Side-chain edits in a minibinder against 5-hydroxyisourate hydrolase

The site on 5-hydroxyisourate hydrolase posed a problem of mixed chemistry. Its strands and loops placed leucine, valine, methionine and aromatic side chains beside serines, arginines and exposed backbone, so a binder had to cover nonpolar surface without stranding the neighbouring polar groups. All structures and binding outcomes described here came from computation, not from experiment.

Target sequence: MSTFRLQQLKGHISPENKITTMASLESPLTTHVLNVAMGVPASNVTLRLYRQDPSSKTWQLLNTGITNADGRYPGLITKELFTAGVYKLHFETAQYWASLGDTSFYPYVEIVFTINDPGQKYHVPLLLSRFSYSTYRGS

Starting binder sequence: QRLRVFRFFLDFLREFQREEEEKKAKAEAKKAAAEAAGEEEEEGEDEYNEEEYEAYYQMFKQMFLMEFELSFGVSPERSERLWRLIERLLAQ

Folding the sequences together gives this model.
């Protein structure tokens, strides 16, 4: 009974709810951009995910997008593509601050990190203030 | 605006603590299962770590203090009192 009704709801539920739920369950790597200066999610932040080629040391673009109203980007990478290596998240944070009528000392923010076990889940948030930015590894 | 930022930090820290408690509970369950099976426990990358938890907690405290002092002009003394209120609310 519940499974049948859920299938009916998936056919008519809002795309935002469906996409967010499915992408969160499927993506082994997630991010969350937060504006701590205003206490809100940072929506409409352009981001790019790269993986480094180990031999050439160049960056291969894997995905690009814009954070949603919740400050998230569902479906950042699939398990199929998520392999061990060095990754980079690039955030167009100056564009974000400019859209709010502010200026930013930092033209963009990049977070570079190493994945040793792609079978695990990783959460790499970006906490923005007017004076600084921070990240940490969550789960 | 100050209230919204205060509430943001409170909610953020509650979620952070919940996630760390979940990691700790998983580590305890894994240890108990390994002991029952007569096996040695192995630690994963996202296992609970008290030193890392404390470091992140202090980082979030400093972010809180900086926002209130620099963005809202709150004195360091009053910023510390607001942080102690955060800590009391987290303990509930």
């Amino acid at each position: 009974m519940s499974t049948f009704r859920l299938q009916q709801l998936k056919g008519h539920i809002s795309p935002e709810n469906k996409i967010t739920t499915m992408a969160s369950l499927e993506s082994p790597l997630t991010t969350h951009v937060l504006n701590v200066a205003m206490g809100v999610p940072a929506s409409n932040v352009t981001l790019r995910l790269y993986r480094q080629d180990p031999s050439s040391k160049t960056w291969q673009l894997l995905n690009t997008g814009i954070t949603n109203a919740d400050g998230r980007y569902p479906g950042l990478i699939t398990k199929e593509l998520f392999t061990a290596g060095v990754y980079k998240l690039h955030f167009e944070t100056a564009q974000y601050w400019a859209s709010l009528g502010d200026t930013s000392f930092y033209p963009y923010v990049e977070i570079v990190f190493t994945i040793n076990d792609p079978g695990q889940k990783y959460h790499v948030p970006l906490l923005l203030s007017r004076f600084s930015y921070s990240t940490y590894r969550g789960s | 605006q100050r209230l919204r930022v205060f509430r943001f930090f409170l909610d953020f820290l509650r979620e952070f603590q919940r996630e760390e408690e979940e990691k700790k509970a998983k580590a305890e369950a894994k240890k108990a299962a390994a002991e029952a099976a007569g096996e040695e426990e192995e630690e994963g990358e996202d296992e609970y770590n008290e030193e890392e938890y404390e470091a992140y907690y202090q980082m979030f405290k400093q972010m809180f203090l900086m926002e209130f002092e620099l963005s809202f002009g709150v004195s360091p003394e009053r910023s510390e009192r607001l942080w102690r209120l955060i800590e009391r609310l987290l303990a509930q």

The 92-residue binder met the target mainly through its first two helices. Each trial edited the template, meaning the best design up to that point, and edits were carried forward only when they improved on it. Residues below belong to the binder unless assigned to the target.

Trial 1 changed Glu19 to Asp, Lys26 to Arg and Ser71 to Gly. Against the template, these edits were predicted to make a better binder, and all were kept. In helix 1, residue 19 had no stable contact in either form, while Arg26 newly grazed target Ser139. In helix 2, Gly71 brushed target Phe131 as serine had. Such faint contacts did not explain the gain.

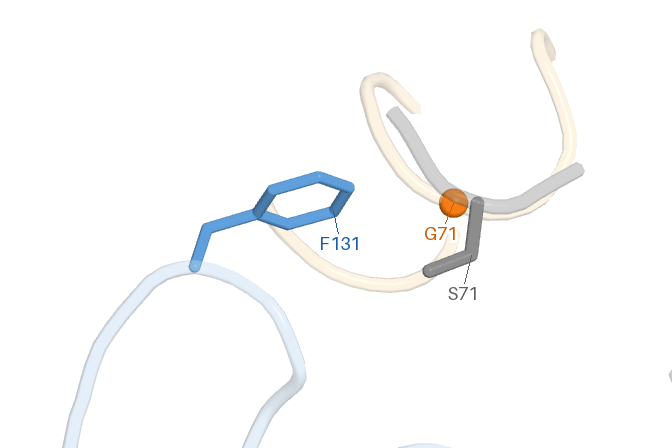
Ser71 to Gly near target Phe131, with the old side chain in gray, the new residue in orange and the target in blue. In every panel, a dashed line is a polar contact in that particular model; the text goes by what most predictions agree on, which may be fewer bonds.

Trial 2 changed Arg4 to Gln, Met59 to Tyr and Phe72 to Gln, producing weaker predicted binding. In this comparison, residues 4 and 72 only skimmed the target before and after. Residue 59, in helix 2, exchanged packing against target Tyr136 for packing and a hydrogen bond at target Ser134, possibly a poor trade.

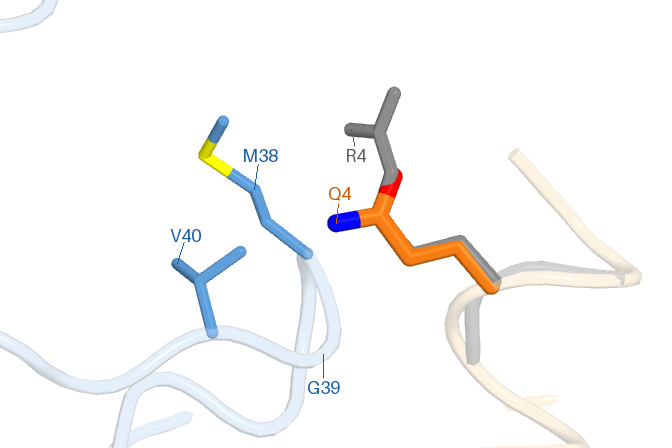
Arg4 to Gln beside target Met38, Gly39 and Val40.

The trial 3 variant, with Phe8 to Leu and Phe60 to Tyr, was expected to lose affinity. Leu8, in helix 1, still covered target Leu34, Val36 and Gly39 and added Val40. Tyr60, in helix 2, kept target Leu127 but left Tyr136 and hydrogen-bonded to the Thr135 backbone. Helix 1 gained other contacts, whereas Met63 lost target Val36 and Glu67 its bond to target Ser129. The added hydroxyl may have unsettled helix 2.

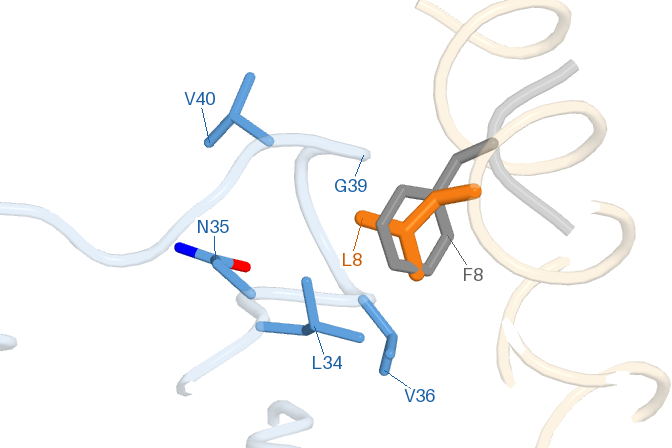
Phe8 to Leu among target Leu34, Val36, Gly39 and Val40.

In trial 4, as a result of Phe12 to Met and Leu70 to Met, computed affinity decreased. Phe12 had reached from helix 1 to target Leu34, Leu127 and Tyr136, whereas methionine met Leu34 and Val36. Residue 70 stayed against target Phe131, so losing the broad ring seemed the likelier cause.

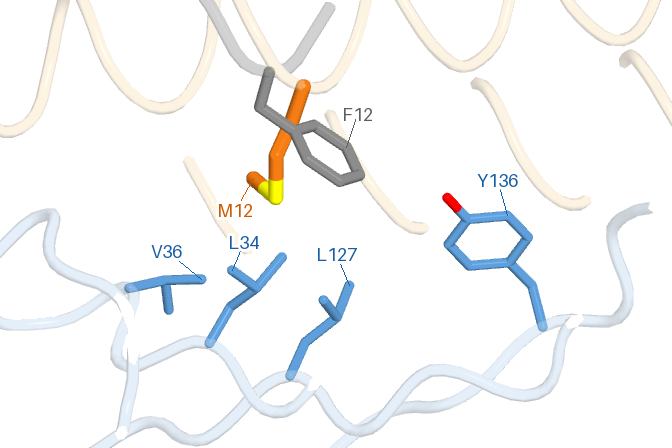
Phe12 to Met with target Leu34, Val36, Leu127 and Tyr136.

With Tyr56 to Val, Met66 to Leu and Glu67 to Val in trial 5, the model suggested that the binder might well bind less avidly. All lay in helix 2. Val56 retained target Tyr136 but lost tyrosine's hydrogen bond to the Arg137 backbone, and residue 66 remained peripheral. Glu67 had rested on target Val36 and Ala37 and bonded to Ser129, whereas the shorter valine made only glancing contact, a plausible source of the loss.

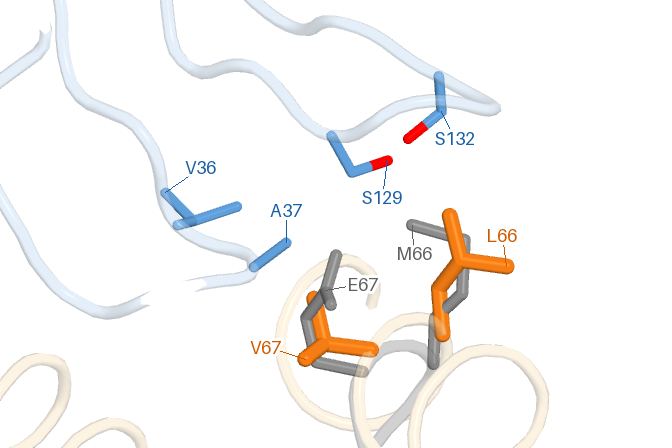
Glu67 to Val and Met66 to Leu near target Val36, Ala37, Ser129 and Ser132.

Trial 6 changed Glu67 to Tyr and Gly71 to Val, which was predicted to leave a far poorer binder than the template. No reliable bound arrangement emerged, so the new contacts were unknown. Added bulk may have crowded the approach to target Val36, Ala37 and Phe131.

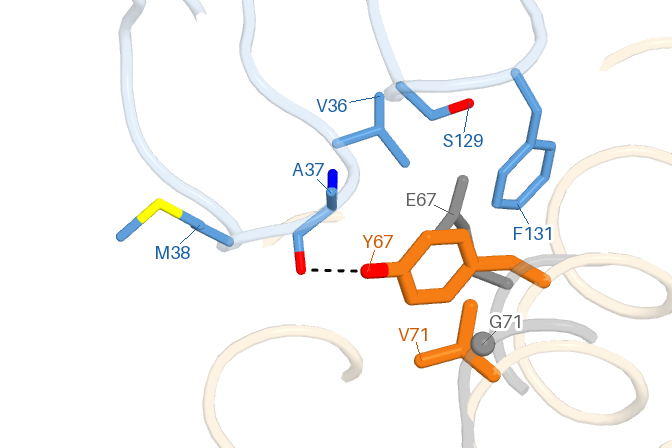
Glu67 to Tyr and Gly71 to Val with target Val36, Ala37, Ser129 and Phe131.

In trial 7, Tyr56 to Glu and Met63 to Ser produced much weaker modelled binding. Glu56 still lay against target Tyr136, without the bond to the Arg137 backbone. Met63, in helix 2, had covered target Val36 and Leu127, but serine made no lasting contact, probably leaving that nonpolar surface poorly filled.

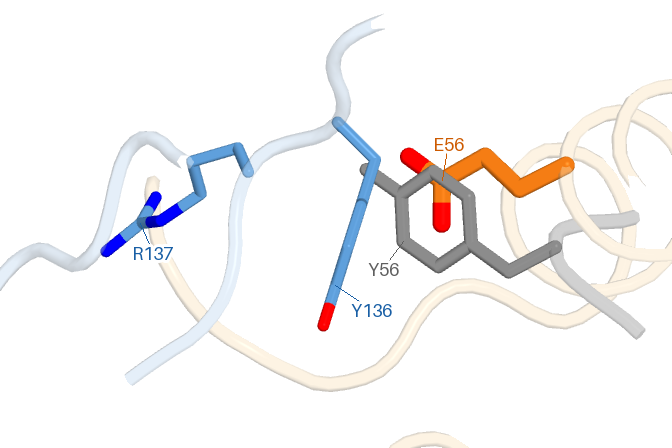
Tyr56 to Glu beside target Tyr136 and Arg137.

The trial 8 variant, with Met59 to Val and Met66 to Ser, was predicted to lose affinity. Val59 gave up target Tyr136 and merely grazed Ser134, while residue 66 stayed marginal. Tyr56 also lost its bond to target Arg137. The shorter side chains appeared to reach the target less well.

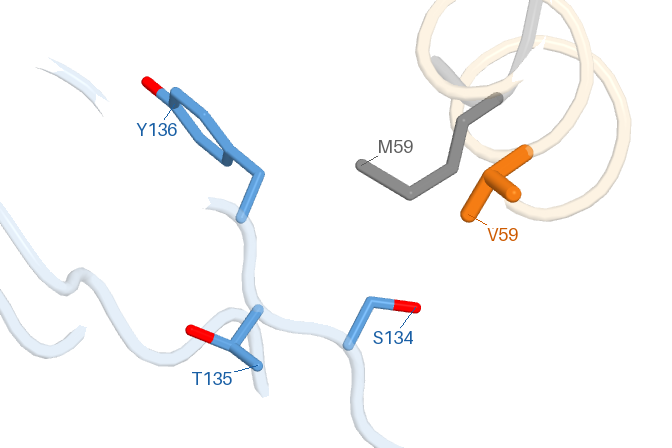
Met59 to Val near target Ser134, Thr135 and Tyr136.

Trial 9 changed Gln1 to His and Phe8 to Gly, and computed affinity fell sharply as a result. The binder could no longer be placed with confidence. Gln1 had made no stable contact, but Phe8 had covered target Leu34, Val36 and Gly39. Glycine, which offers no side chain and tends to destabilize helices, was the likelier cause.

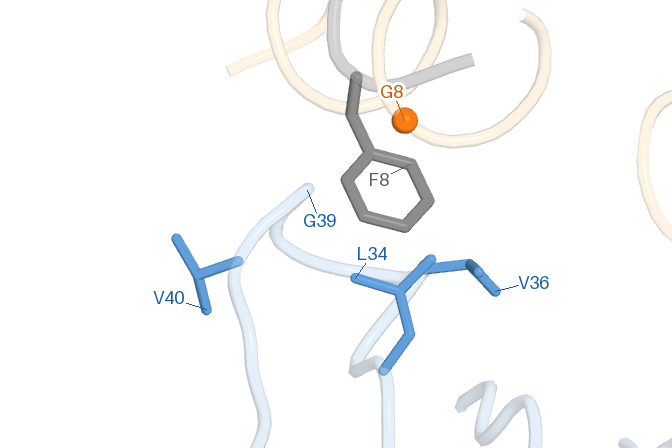
Phe8 to Gly with target Leu34, Val36, Gly39 and Val40.

With Tyr56 to Thr and Glu77 to Ala in trial 10, the prediction was that the binder might well bind more avidly, and both edits entered the template. Thr56 kept the packing against target Tyr136 but not the bond to the Arg137 backbone, suggesting that this bond was dispensable. Residue 77, in helix 3, had no steady contact either way. A new salt bridge between Glu52 and target Arg137 may have supplied the gain.

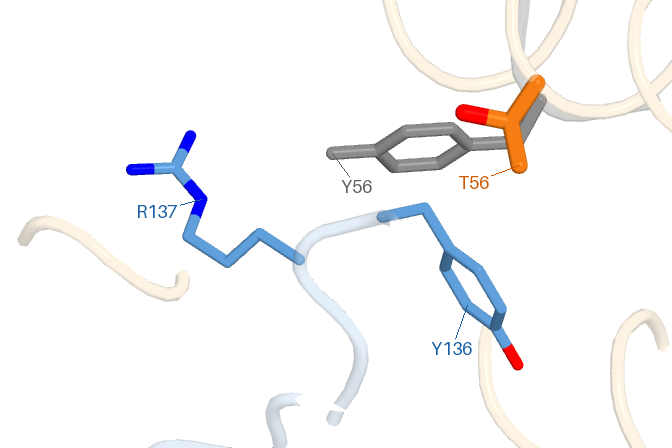
Tyr56 to Thr beside target Tyr136 and Arg137.

Trial 11 changed Phe12 to Asp and Phe60 to Gln, edits predicted to leave a far poorer binder than the template. No trustworthy complex was obtained. Both rings had lain against target Leu127 and Tyr136, where burying charged or polar replacements would probably carry a large desolvation cost.

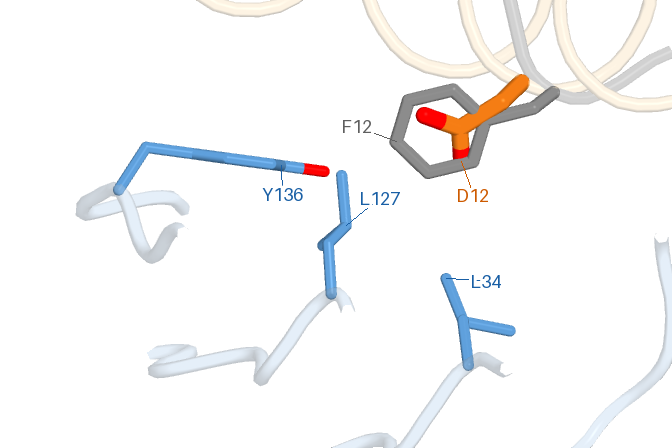
Phe12 to Asp with target Leu34, Leu127 and Tyr136.

In trial 12, Arg4 to Lys and Glu67 to Leu produced far weaker predicted binding. Residue 4, early in helix 1, traded a hydrogen bond to the backbone of target Met38 for packing against Val40. Leu67 still covered target Val36 and Ala37 but could not bond to Ser129. Packing apparently did not compensate for the altered polar groups, although neither edit was tested alone.

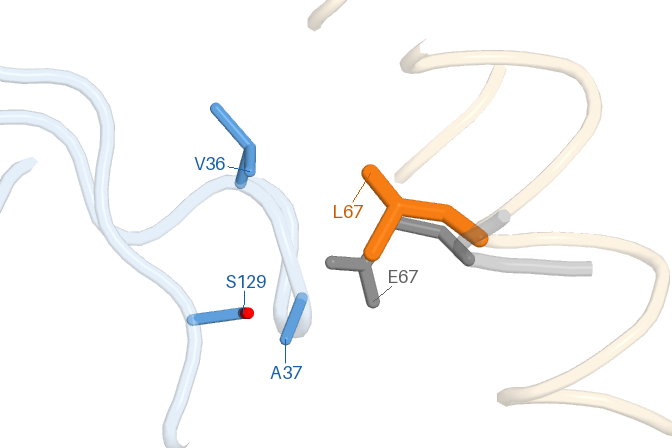
Glu67 to Leu near target Val36, Ala37 and Ser129.

The trial 13 variant, with Phe8 to Leu and Met59 to Arg, was expected to gain affinity and became the template. Leu8 again added target Val40 to its contacts. Met59 had rested on target Ser134 and Tyr136, whereas arginine hydrogen-bonded to Ser134 and the Thr135 backbone. The binder shifted, bringing Phe12 onto target Pro125 and Asp19 into a hydrogen bond with target Tyr136, while Glu45 left target Tyr122 and the Glu52 salt bridge broke. The contrast with trial 3 suggested that the edit accompanying Leu8 mattered, with arginine's long reach and hydrogen-bond donors plausibly suiting this polar loop.

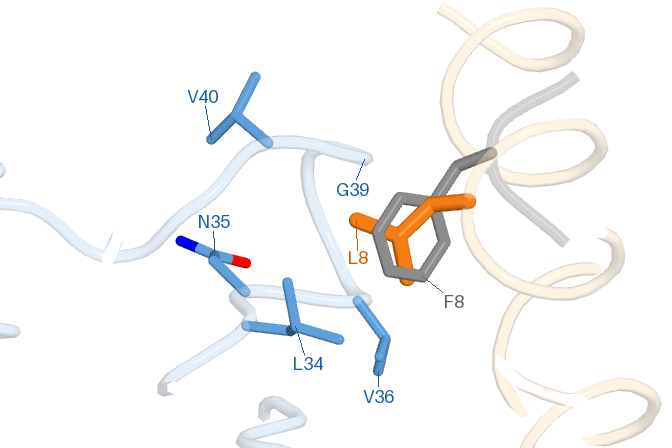
Phe8 to Leu beside target Leu34, Val36, Gly39 and Val40.

In trial 14, as a result of Phe16 to Leu and Asp19 to Glu, modelled affinity decreased greatly. Leu16 kept a contact from helix 1 to target Tyr136, though without an aromatic ring. The longer Glu19 left target Tyr136 and bonded to Ser139, with which Glu22 lost its own bond. A looser hold on the target's tyrosine was a possible explanation.

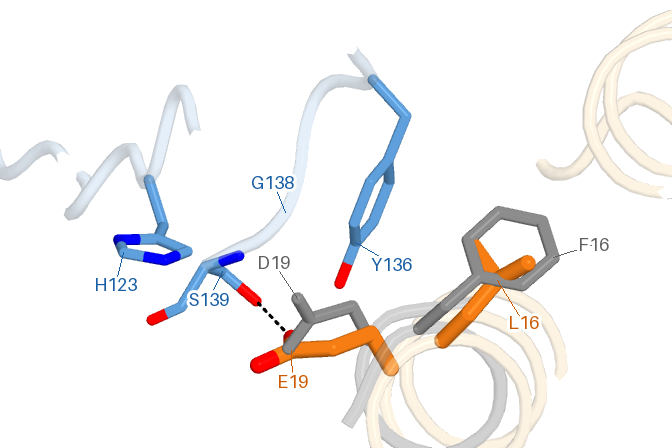
Asp19 to Glu and Phe16 to Leu with target His123, Tyr136, Gly138 and Ser139.

With Phe60 to Leu, Glu67 to Gln and Gly71 to Ile in trial 15, computation indicated that the binder might well bind far less avidly. Its placement was too uncertain to assign contacts. Phe60 had covered target Leu127, Ser134 and Tyr136, Glu67 had met target Val36 and Ala37, and Gly71 had stood clear. Lost packing or new crowding could each have contributed.

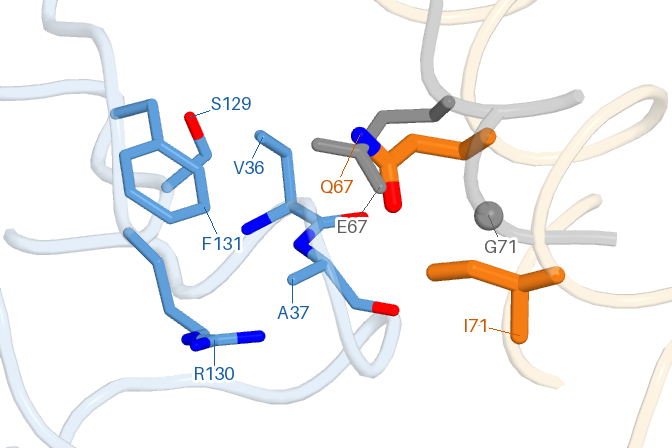
Glu67 to Gln and Gly71 to Ile with target Val36, Ala37, Ser129 and Phe131.

Trial 16 changed Glu20 to Gln and Met66 to Gln, which was predicted to leave the binder about as good as the template. Residue 20, in helix 1, remained at the fringe near target Arg137. Gln66 only brushed target Phe131, against which methionine had packed, so that contact seemed to contribute little.

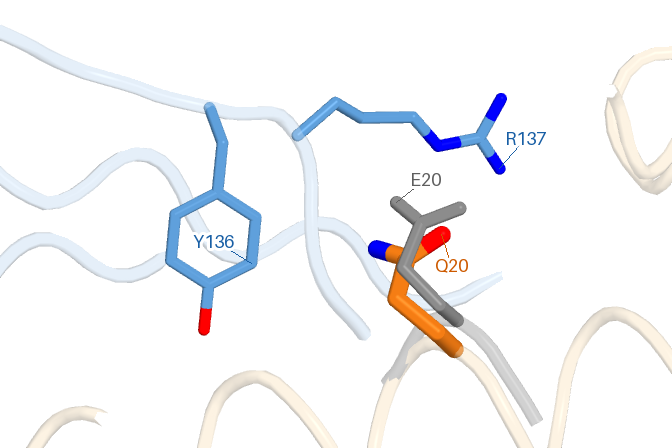
Glu20 to Gln near target Tyr136 and Arg137.

In trial 17, Tyr48 to Phe and Leu70 to His produced essentially unaltered predicted binding. Loop residue 48 had no stable contact in either form. His70, late in helix 2, lost leucine's packing against target Phe131, again suggesting a forgiving edge of the site.

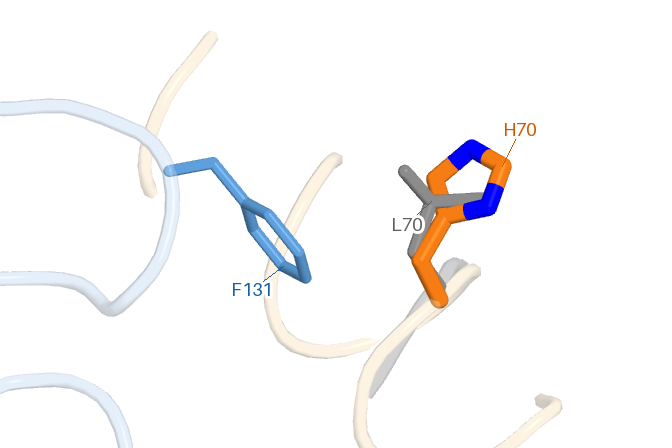
Leu70 to His beside target Phe131.

The trial 18 variant, with Ala27 to Thr and Tyr48 to Phe, was expected to keep roughly the template's affinity. Neither residue 27, in helix 1, nor residue 48 engaged the target steadily before or after. New packing of Glu67 against target Phe131 brought no evident benefit.

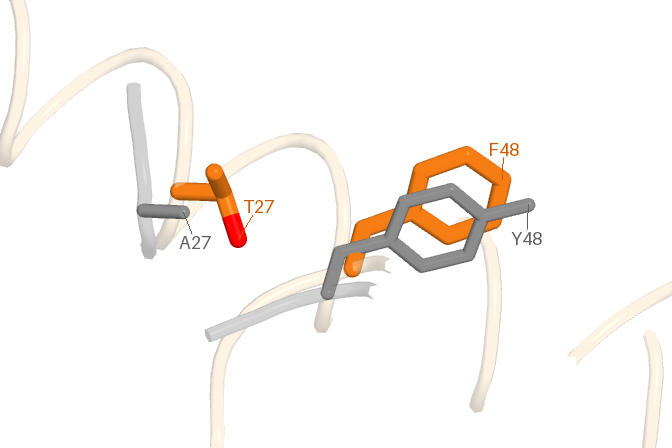
Tyr48 to Phe and Ala27 to Thr, with no target residue near enough to draw.

The best design overall came from trial 13 and carried Phe8 to Leu, Glu19 to Asp, Lys26 to Arg, Tyr56 to Thr, Met59 to Arg, Ser71 to Gly and Glu77 to Ala. It was predicted to bind far better than the starting design, through a confidently modelled interface.

Final binder sequence: QRLRVFRLFLDFLREFQRDEEEKKARAEAKKAAAEAAGEEEEEGEDEYNEEEYEATYQRFKQMFLMEFELGFGVSPARSERLWRLIERLLAQ

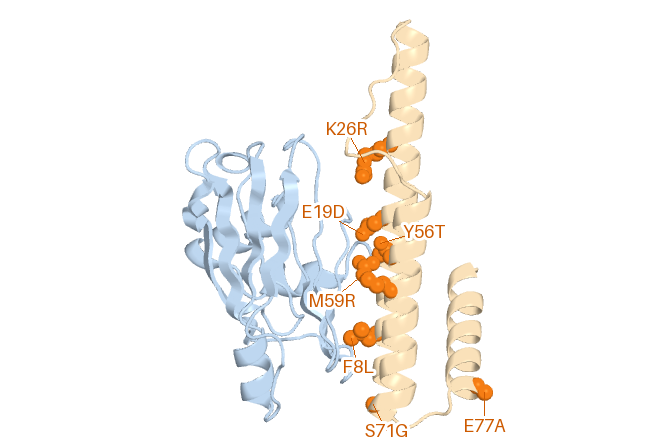
The final complex, with the target in pale blue, the binder in pale orange and side chains that differ from the start as orange spheres.

Because edits always came in groups, preferences at single positions remained inferences. The predictions favored a nonpolar core over target Leu34, Val36, Leu127 and Tyr136, built from phenylalanines at 12, 16 and 60, leucine or phenylalanine at 8 and methionine at 63, alongside the unedited Val5 and Phe9. Around it they favored polar side chains of suitable reach: Arg4 at the backbone of target Met38, Asp19 at target Tyr136, and Arg59 at target Ser134 and Thr135. Every variant that replaced Glu67 fared worse, although its bond to target Ser129 was absent from the final model, where it still packed against target Val36 and Ala37. Threonine suited position 56, and positions 20, 27, 48, 66 and 70 tolerated some change. The predictions disfavored glycine or polar residues in the core, replacement of Arg4 or Glu67 and, less certainly, branched side chains at 71.